Mutating a minibinder against holo-[acyl-carrier-protein] synthase

The target is holo-[acyl-carrier-protein] synthase from a Bacillota bacterium.

Target sequence: MKIGCDIVDLRRLQLDNDVFVRGVLSQKEREIFVLRNDKRSFLGGRFAAKEAFLKALGSGLSGARMNEIEISYLEGGQPILIYQRKEYQVSISHDGDYAIAIVII

Starting binder: MRTAMMRLRNVTREDLEELADELREMMEEFARAANRIDKSSRVNFNLILETEDGVFLAMSLQREGGKLRVKVRVFEAEQLSV

Structure prediction before any mutation:
Amino acid sequence: MKIGCDIVDLRRLQLDNDVFVRGVLSQKEREIFVLRNDKRSFLGGRFAAKEAFLKALGSGLSGARMNEIEISYLEGGQPILIYQRKEYQVSISHDGDYAIAIVII
Amino acid sequence: MRTAMMRLRNVTREDLEELADELREMMEEFARAANRIDKSSRVNFNLILETEDGVFLAMSLQREGGKLRVKVRVFEAEQLSV
Repeated sequence: MKIGCDIVDLRRLQLDNDVFVRGVLSQKEREIFVLRNDKRSFLGGRFAAKEAFLKALGSGLSGARMNEIEISYLEGGQPILIYQRKEYQVSISHDGDYAIAIVII
Repeated sequence: MRTAMMRLRNVTREDLEELADELREMMEEFARAANRIDKSSRVNFNLILETEDGVFLAMSLQREGGKLRVKVRVFEAEQLSV
């Protein structure tokens, strides 16, 4: 069992940087993102979760890209992380000035 | 204050203790950095991990007296009823 954790300063996210946004969000996530009012929290939480996942995988050698990772929510509001058709447990908080994410593989 | 909840499957108490140690180290590293350069930020994160055997990991990351404090505990449900 491996854990990854990441913390993102929401105040410093580059919301207007299309290359960054497209690098972080999957196509499905981008379709949702454009409709959201809470864009900073939406992007920051997912960025933190995907960074946490890549850390747990040892991403430097894995070749995994963040936009190939997808955060989805179950009906009860519980987030899950999907990569290559596998589901992983993730916890995400955007309460305050930071987004904090924890992924367990 | 919001508490994130996760239920873990096929996790032993020993696995959870190892997870607690790693989580504490990561969060304390963040807290040290933030306490040096970002002393007024709002941070409030609480997490509970539960195993099928009724063993829990509780973690908090909050500002107390101007400093970010990390608390991580592993405990059984009976310990909460004291």

All structures and outcomes here are model predictions, and none has been measured experimentally.

1. E22H+R42E changes two charged binder residues. Glu22, in the first helix, packs against target Ile3. Arg42, in a loop, lies against target Gly96 and Asp97, forming backbone hydrogen bonds and a salt bridge with the aspartate. The pair ranks far worse than the starting design, and the model cannot place it confidently. Charge repulsion from Asp97 is plausible, but this step cannot separate the mutations.

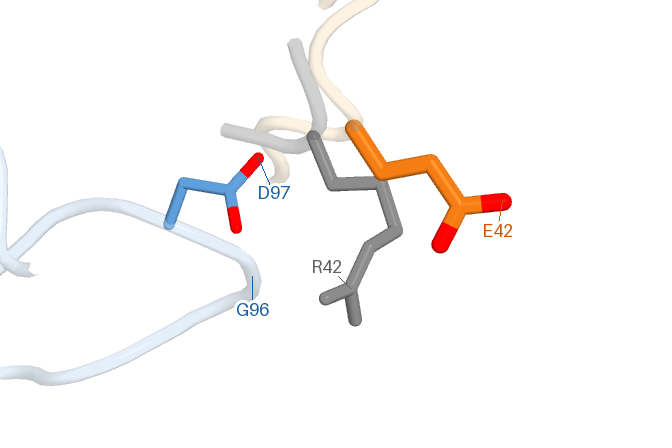
R42E beside target Gly96 and Asp97, with the old side chain in gray, the new one in orange and target residues in blue. Each close-up shows one of several predicted models, with close polar atoms joined by dashes; only those that persist from model to model count as bonds in the text.

2. R7Q+D38V alters a first-strand arginine that grazes target Gln89, and a loop aspartate that sits near the like-charged target Asp9, salt-bridges to target Arg11 and hydrogen-bonds to target Tyr98. Together they are predicted to destabilize the complex. Gln7 still grazes Gln89, Val38 finds no steady partner, and binder Arg42 loses its backbone hydrogen bonds. Losing the loop's polar contacts may outweigh any relief from repulsion, though neither mutation is isolated.

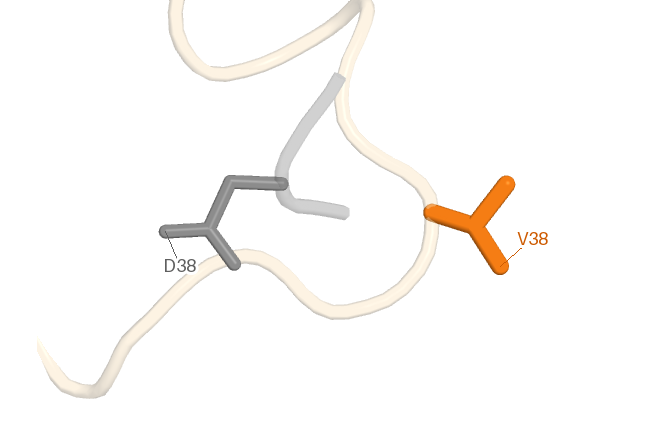
D38V, with the old binder laid onto the new pose and no target residue near enough to draw.

3. V43W enlarges a binder loop residue that rests on target Tyr98. By the model, this variant is less likely to bind. The tryptophan reaches target Ile7 as well, and binder Asn44 gains a backbone hydrogen bond to target Asp95, but Arg42 next door loses its backbone bonds to target Asp97. The bulky ring probably shifts the loop.

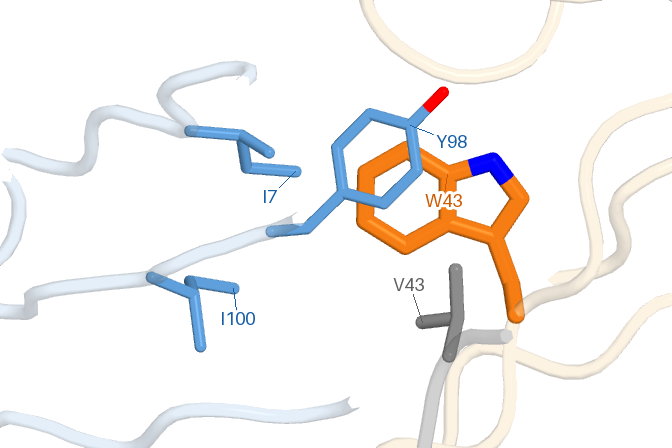
V43W with target Ile7, Tyr98 and Ile100.

4. R42E, now alone, reverses the charge of the arginine that pairs with target Asp97. It ranks worse. Glu42 only brushes target Asp95, and the bonds to Asp97 are gone, as one might expect of an acid facing an acidic turn. The loss is milder than in step 1, suggesting that E22H contributed there.

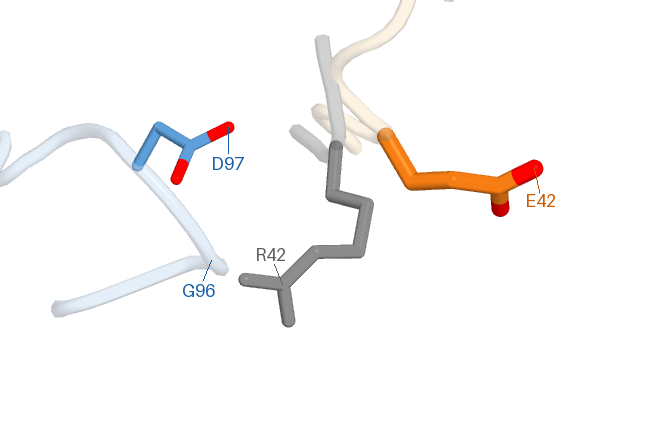
R42E with target Gly96 and Asp97.

5. R42W puts a neutral aromatic ring in place of the same arginine, the partner of target Gly96 and Asp97. The model predicts a less stable complex. Trp42 skims target Asp95 through Tyr98 without bonding to them. Since both acidic and neutral replacements lose ground, the common cause is probably the loss of arginine's own interactions. The starting design remains the incumbent.

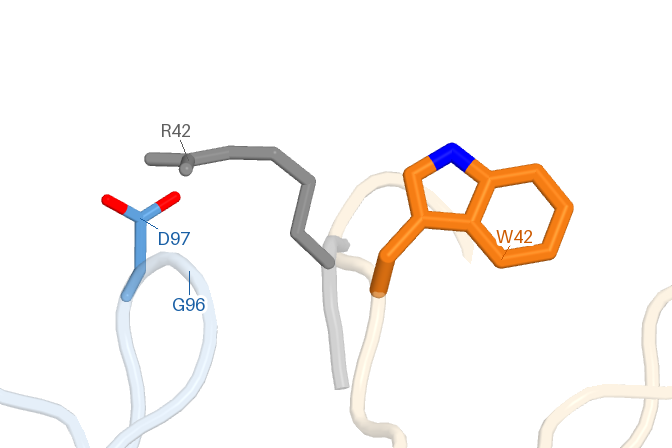
R42W with target Gly96 and Asp97.

6. M26Q replaces a methionine in the binder's first helix that packs on target Cys5. The mutation is predicted to stabilize the complex, and the variant becomes the incumbent. Gln26 hydrogen-bonds to the backbone of target Ile3 and Cys5. Its amide can both donate and accept, so it likely satisfies strand backbone groups that methionine could only cover. Elsewhere, binder Met5 gains a backbone hydrogen bond to target Ser91, while binder Phe30 and Asp38 let go of target Tyr98.

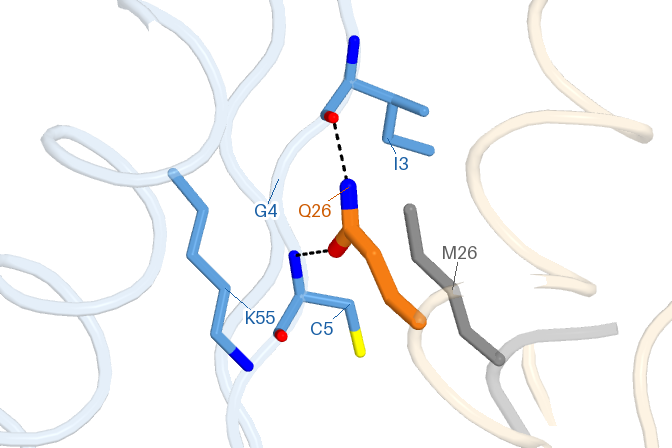
M26Q with target Ile3, Gly4, Cys5 and Lys55.

7. L23K comes one helical turn earlier, where the binder's leucine now packs on target Ile3 and Cys5. The variant is far less likely to bind, by the model, and has no reliable docked position. Lysine would bring a charge into a nonpolar contact, where burial is presumably costly. The tolerance for a polar residue at 26 does not extend to a charged one here.

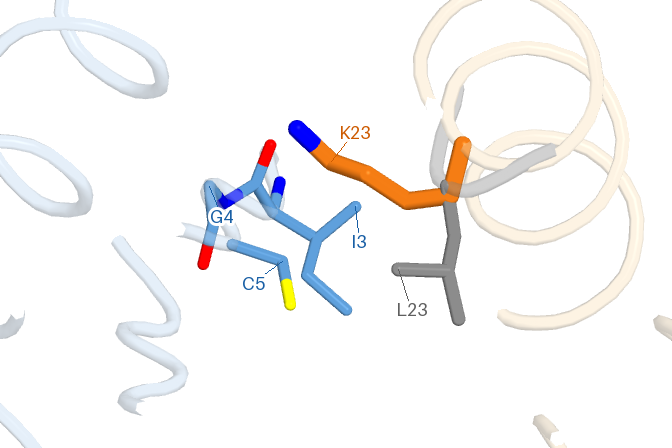
L23K laid onto the earlier design's pose, with target Ile3, Gly4 and Cys5.

8. L47V shortens a residue in the binder's second strand that packs on target Ile102. It ranks better and joins M26Q in the incumbent. Val47 keeps that contact, and binder Ala4 now meets Ile102 too. The contacts explain little, but valine suits β-strands, and its smaller size may let the two surfaces settle together.

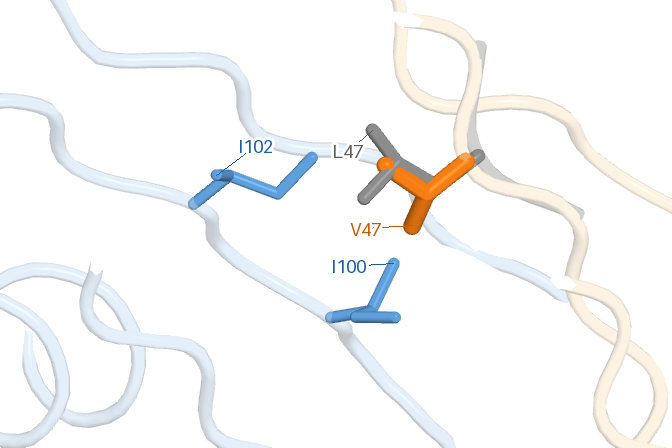
L47V with target Ile100 and Ile102.

9. R2K+F45W changes both of these binder strands. Arg2 packs on target His94 and Asp95 and hydrogen-bonds to the His94 backbone. Phe45 lies among target Ile7, Ser93, His94, Asp95, Tyr98, Ala99 and Ile100. The combination is predicted to destabilize the complex. Trp45 touches the same residues, but Lys2 keeps only Asp95. Binder Thr3 also loses a backbone hydrogen bond to target Ser93, and binder Met27 leaves target Ile7. Crowding by the larger ring is possible, though either mutation could be responsible.

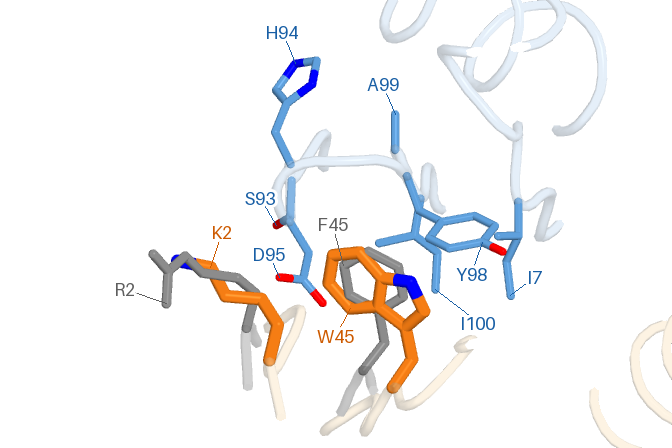
R2K+F45W with target Ile7, Ser93, His94, Asp95, Tyr98, Ala99 and Ile100.

10. R2K by itself replaces the arginine lying against target His94 and Asp95. It ranks about level with the incumbent, which stays. Lys2 packs on both residues without the hydrogen bond, so that bond seems dispensable. This points to F45W as the main liability in step 9, probably because phenylalanine already fills the site.

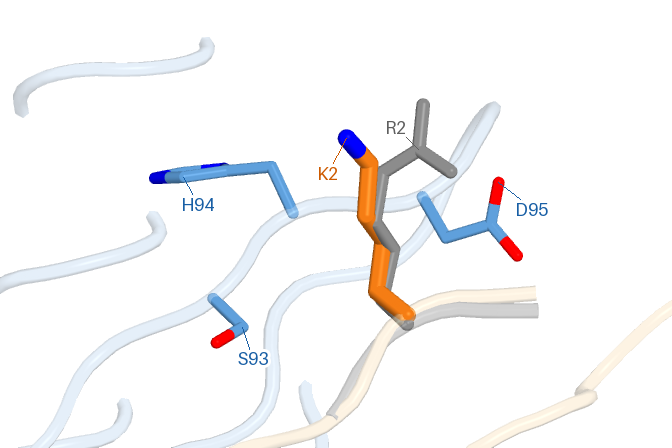
R2K with target Ser93, His94 and Asp95.

11. S41A removes the hydroxyl from a binder loop residue at the fringe of target Tyr98. Predicted stability is essentially unchanged, and the mutation is not kept. Ala41 makes the same glancing contact, so the hydroxyl appears to contribute little.

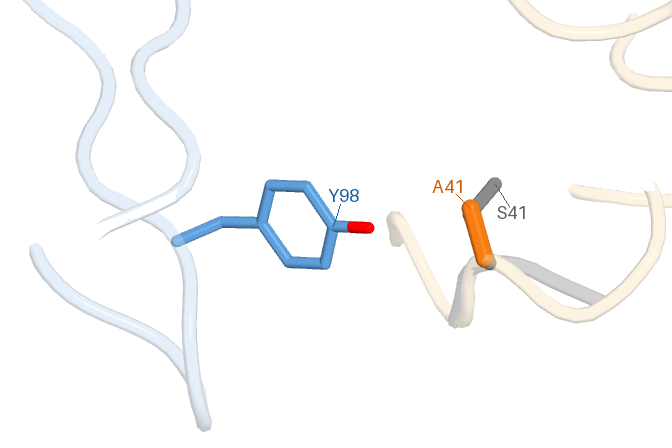
S41A with target Tyr98.

12. M1F replaces the binder's N-terminal methionine, which only brushes target Asp95. The model finds it about as likely to bind as the incumbent, which is retained. Phe1 makes no lasting contact, and a ring on a probably mobile terminus has little to offer.

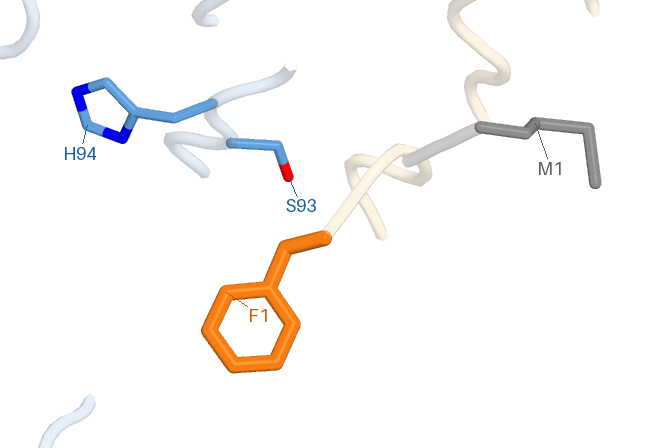
M1F, with the old binder laid onto the new pose, near target Ser93 and His94.

13. F30G strips the side chain from a first-helix residue that packs on target Ile7. It ranks far worse. Gly30 has no stable contact, and binder Met27 also loses Ile7. Farther off, binder Thr3 and Ala4 lose their interactions with target Ser93 and Ile102. Glycine likely both leaves a cavity and weakens the helix.

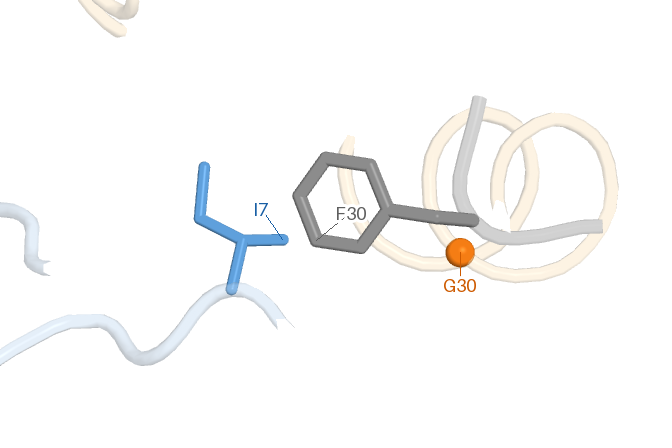
F30G with target Ile7.

14. A4I enlarges a residue in the binder's first strand that touches target Ile102. The ranking hardly moves, and the incumbent stays. Ile4 adds packing on target Ser93 and Ile100, but binder Thr3 and Met5 lose their backbone hydrogen bonds to target Ser93 and Ser91. The extra bulk may nudge the strands apart, cancelling its own benefit.

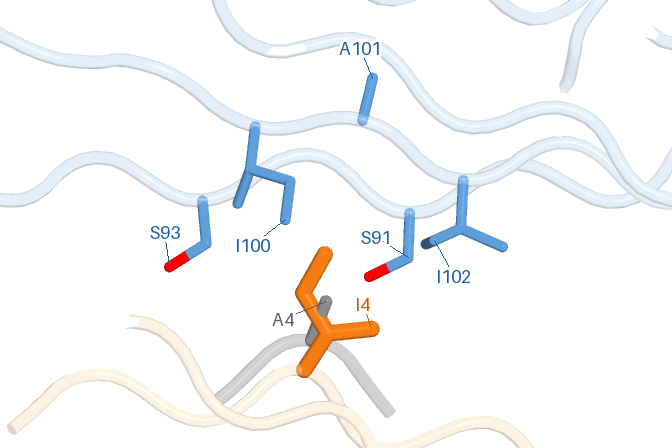
A4I with target Ser91, Ser93, Ile100, Ala101 and Ile102.

15. F30I swaps the binder ring that lies on target Ile7 for a branched aliphatic side chain. A less stable complex is predicted, though the drop is smaller than with glycine. Ile30 only grazes target Cys5, Asp6, Ile7 and Lys55, and binder Phe45 loses Ile7. Both substitutions suggest that this position needs phenylalanine's reach and broad face, which a smaller hydrophobe only partly replaces.

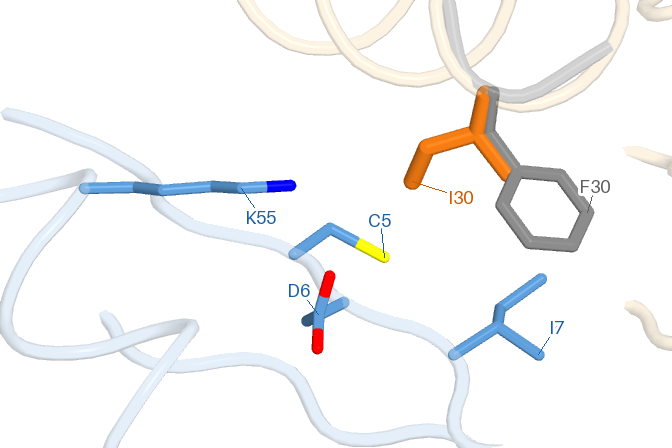
F30I with target Cys5, Asp6, Ile7 and Lys55.

16. R2K+N44A changes the arginine against target His94 and Asp95, along with a binder loop asparagine that lightly touches Asp95. The pair is more likely to bind, by the model, and becomes the incumbent. Lys2 packs on Asp95 and makes a backbone hydrogen bond to it, Ala44 still barely meets it, and binder Val43 gains packing on target Ile7. Because R2K alone was neutral, the gain probably comes from N44A or from the combination, perhaps through a better-seated loop.

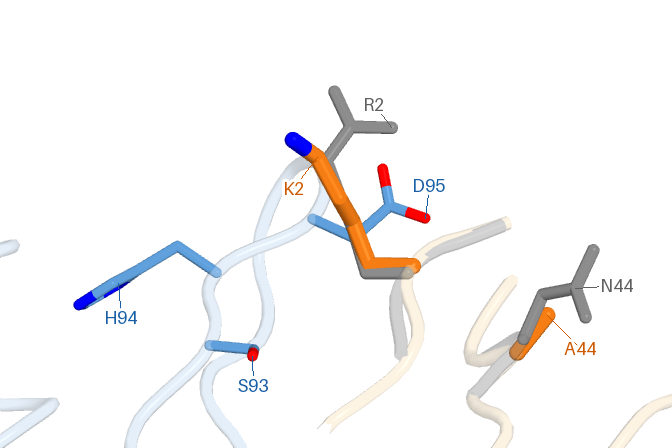
R2K+N44A with target Ser93, His94 and Asp95.

The best design overall carries R2K+M26Q+N44A+L47V. It ranks far better than the start, and its predicted interface is confident.

Final binder: MKTAMMRLRNVTREDLEELADELREQMEEFARAANRIDKSSRVAFNVILETEDGVFLAMSLQREGGKLRVKVRVFEAEQLSV

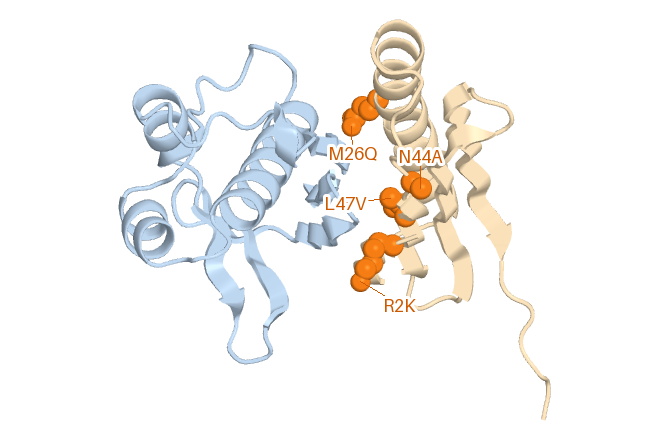
The final complex, with the target in pale blue, the binder in pale orange and side chains that differ from the start as orange spheres.

For this target, the predictions favor a helix laid along the strand bearing target Ile3, Cys5 and Ile7. Binder position 23 suits a nonpolar residue such as leucine, 26 a glutamine that can bond to the target backbone, and 30 a large aromatic ring. Binder Glu22 adds a salt bridge to target Lys2 and a hydrogen bond to the Ile3 backbone.

Alongside the helix, the binder's first strand makes backbone hydrogen bonds to target Gln89, Ser91 and Asp95, while its Met6 and Leu8 cover target Ile104. The model favors closely fitted hydrophobes nearby: phenylalanine at 45 among target Ile7, Tyr98 and Ile100, valine at 47 against target Ile102, and valine at 43 against target Tyr98. Binder Arg42 matters in the starting design and is worth keeping, although its bonds to target Asp97 are absent from the final model.

The predictions argue against a charge at binder position 23, smaller side chains at 30, and tryptophan at 42, 43 and probably 45. Added bulk brings no advantage in the cases where it costs backbone hydrogen bonds, and the peripheral changes at binder positions 1 and 41 make little difference.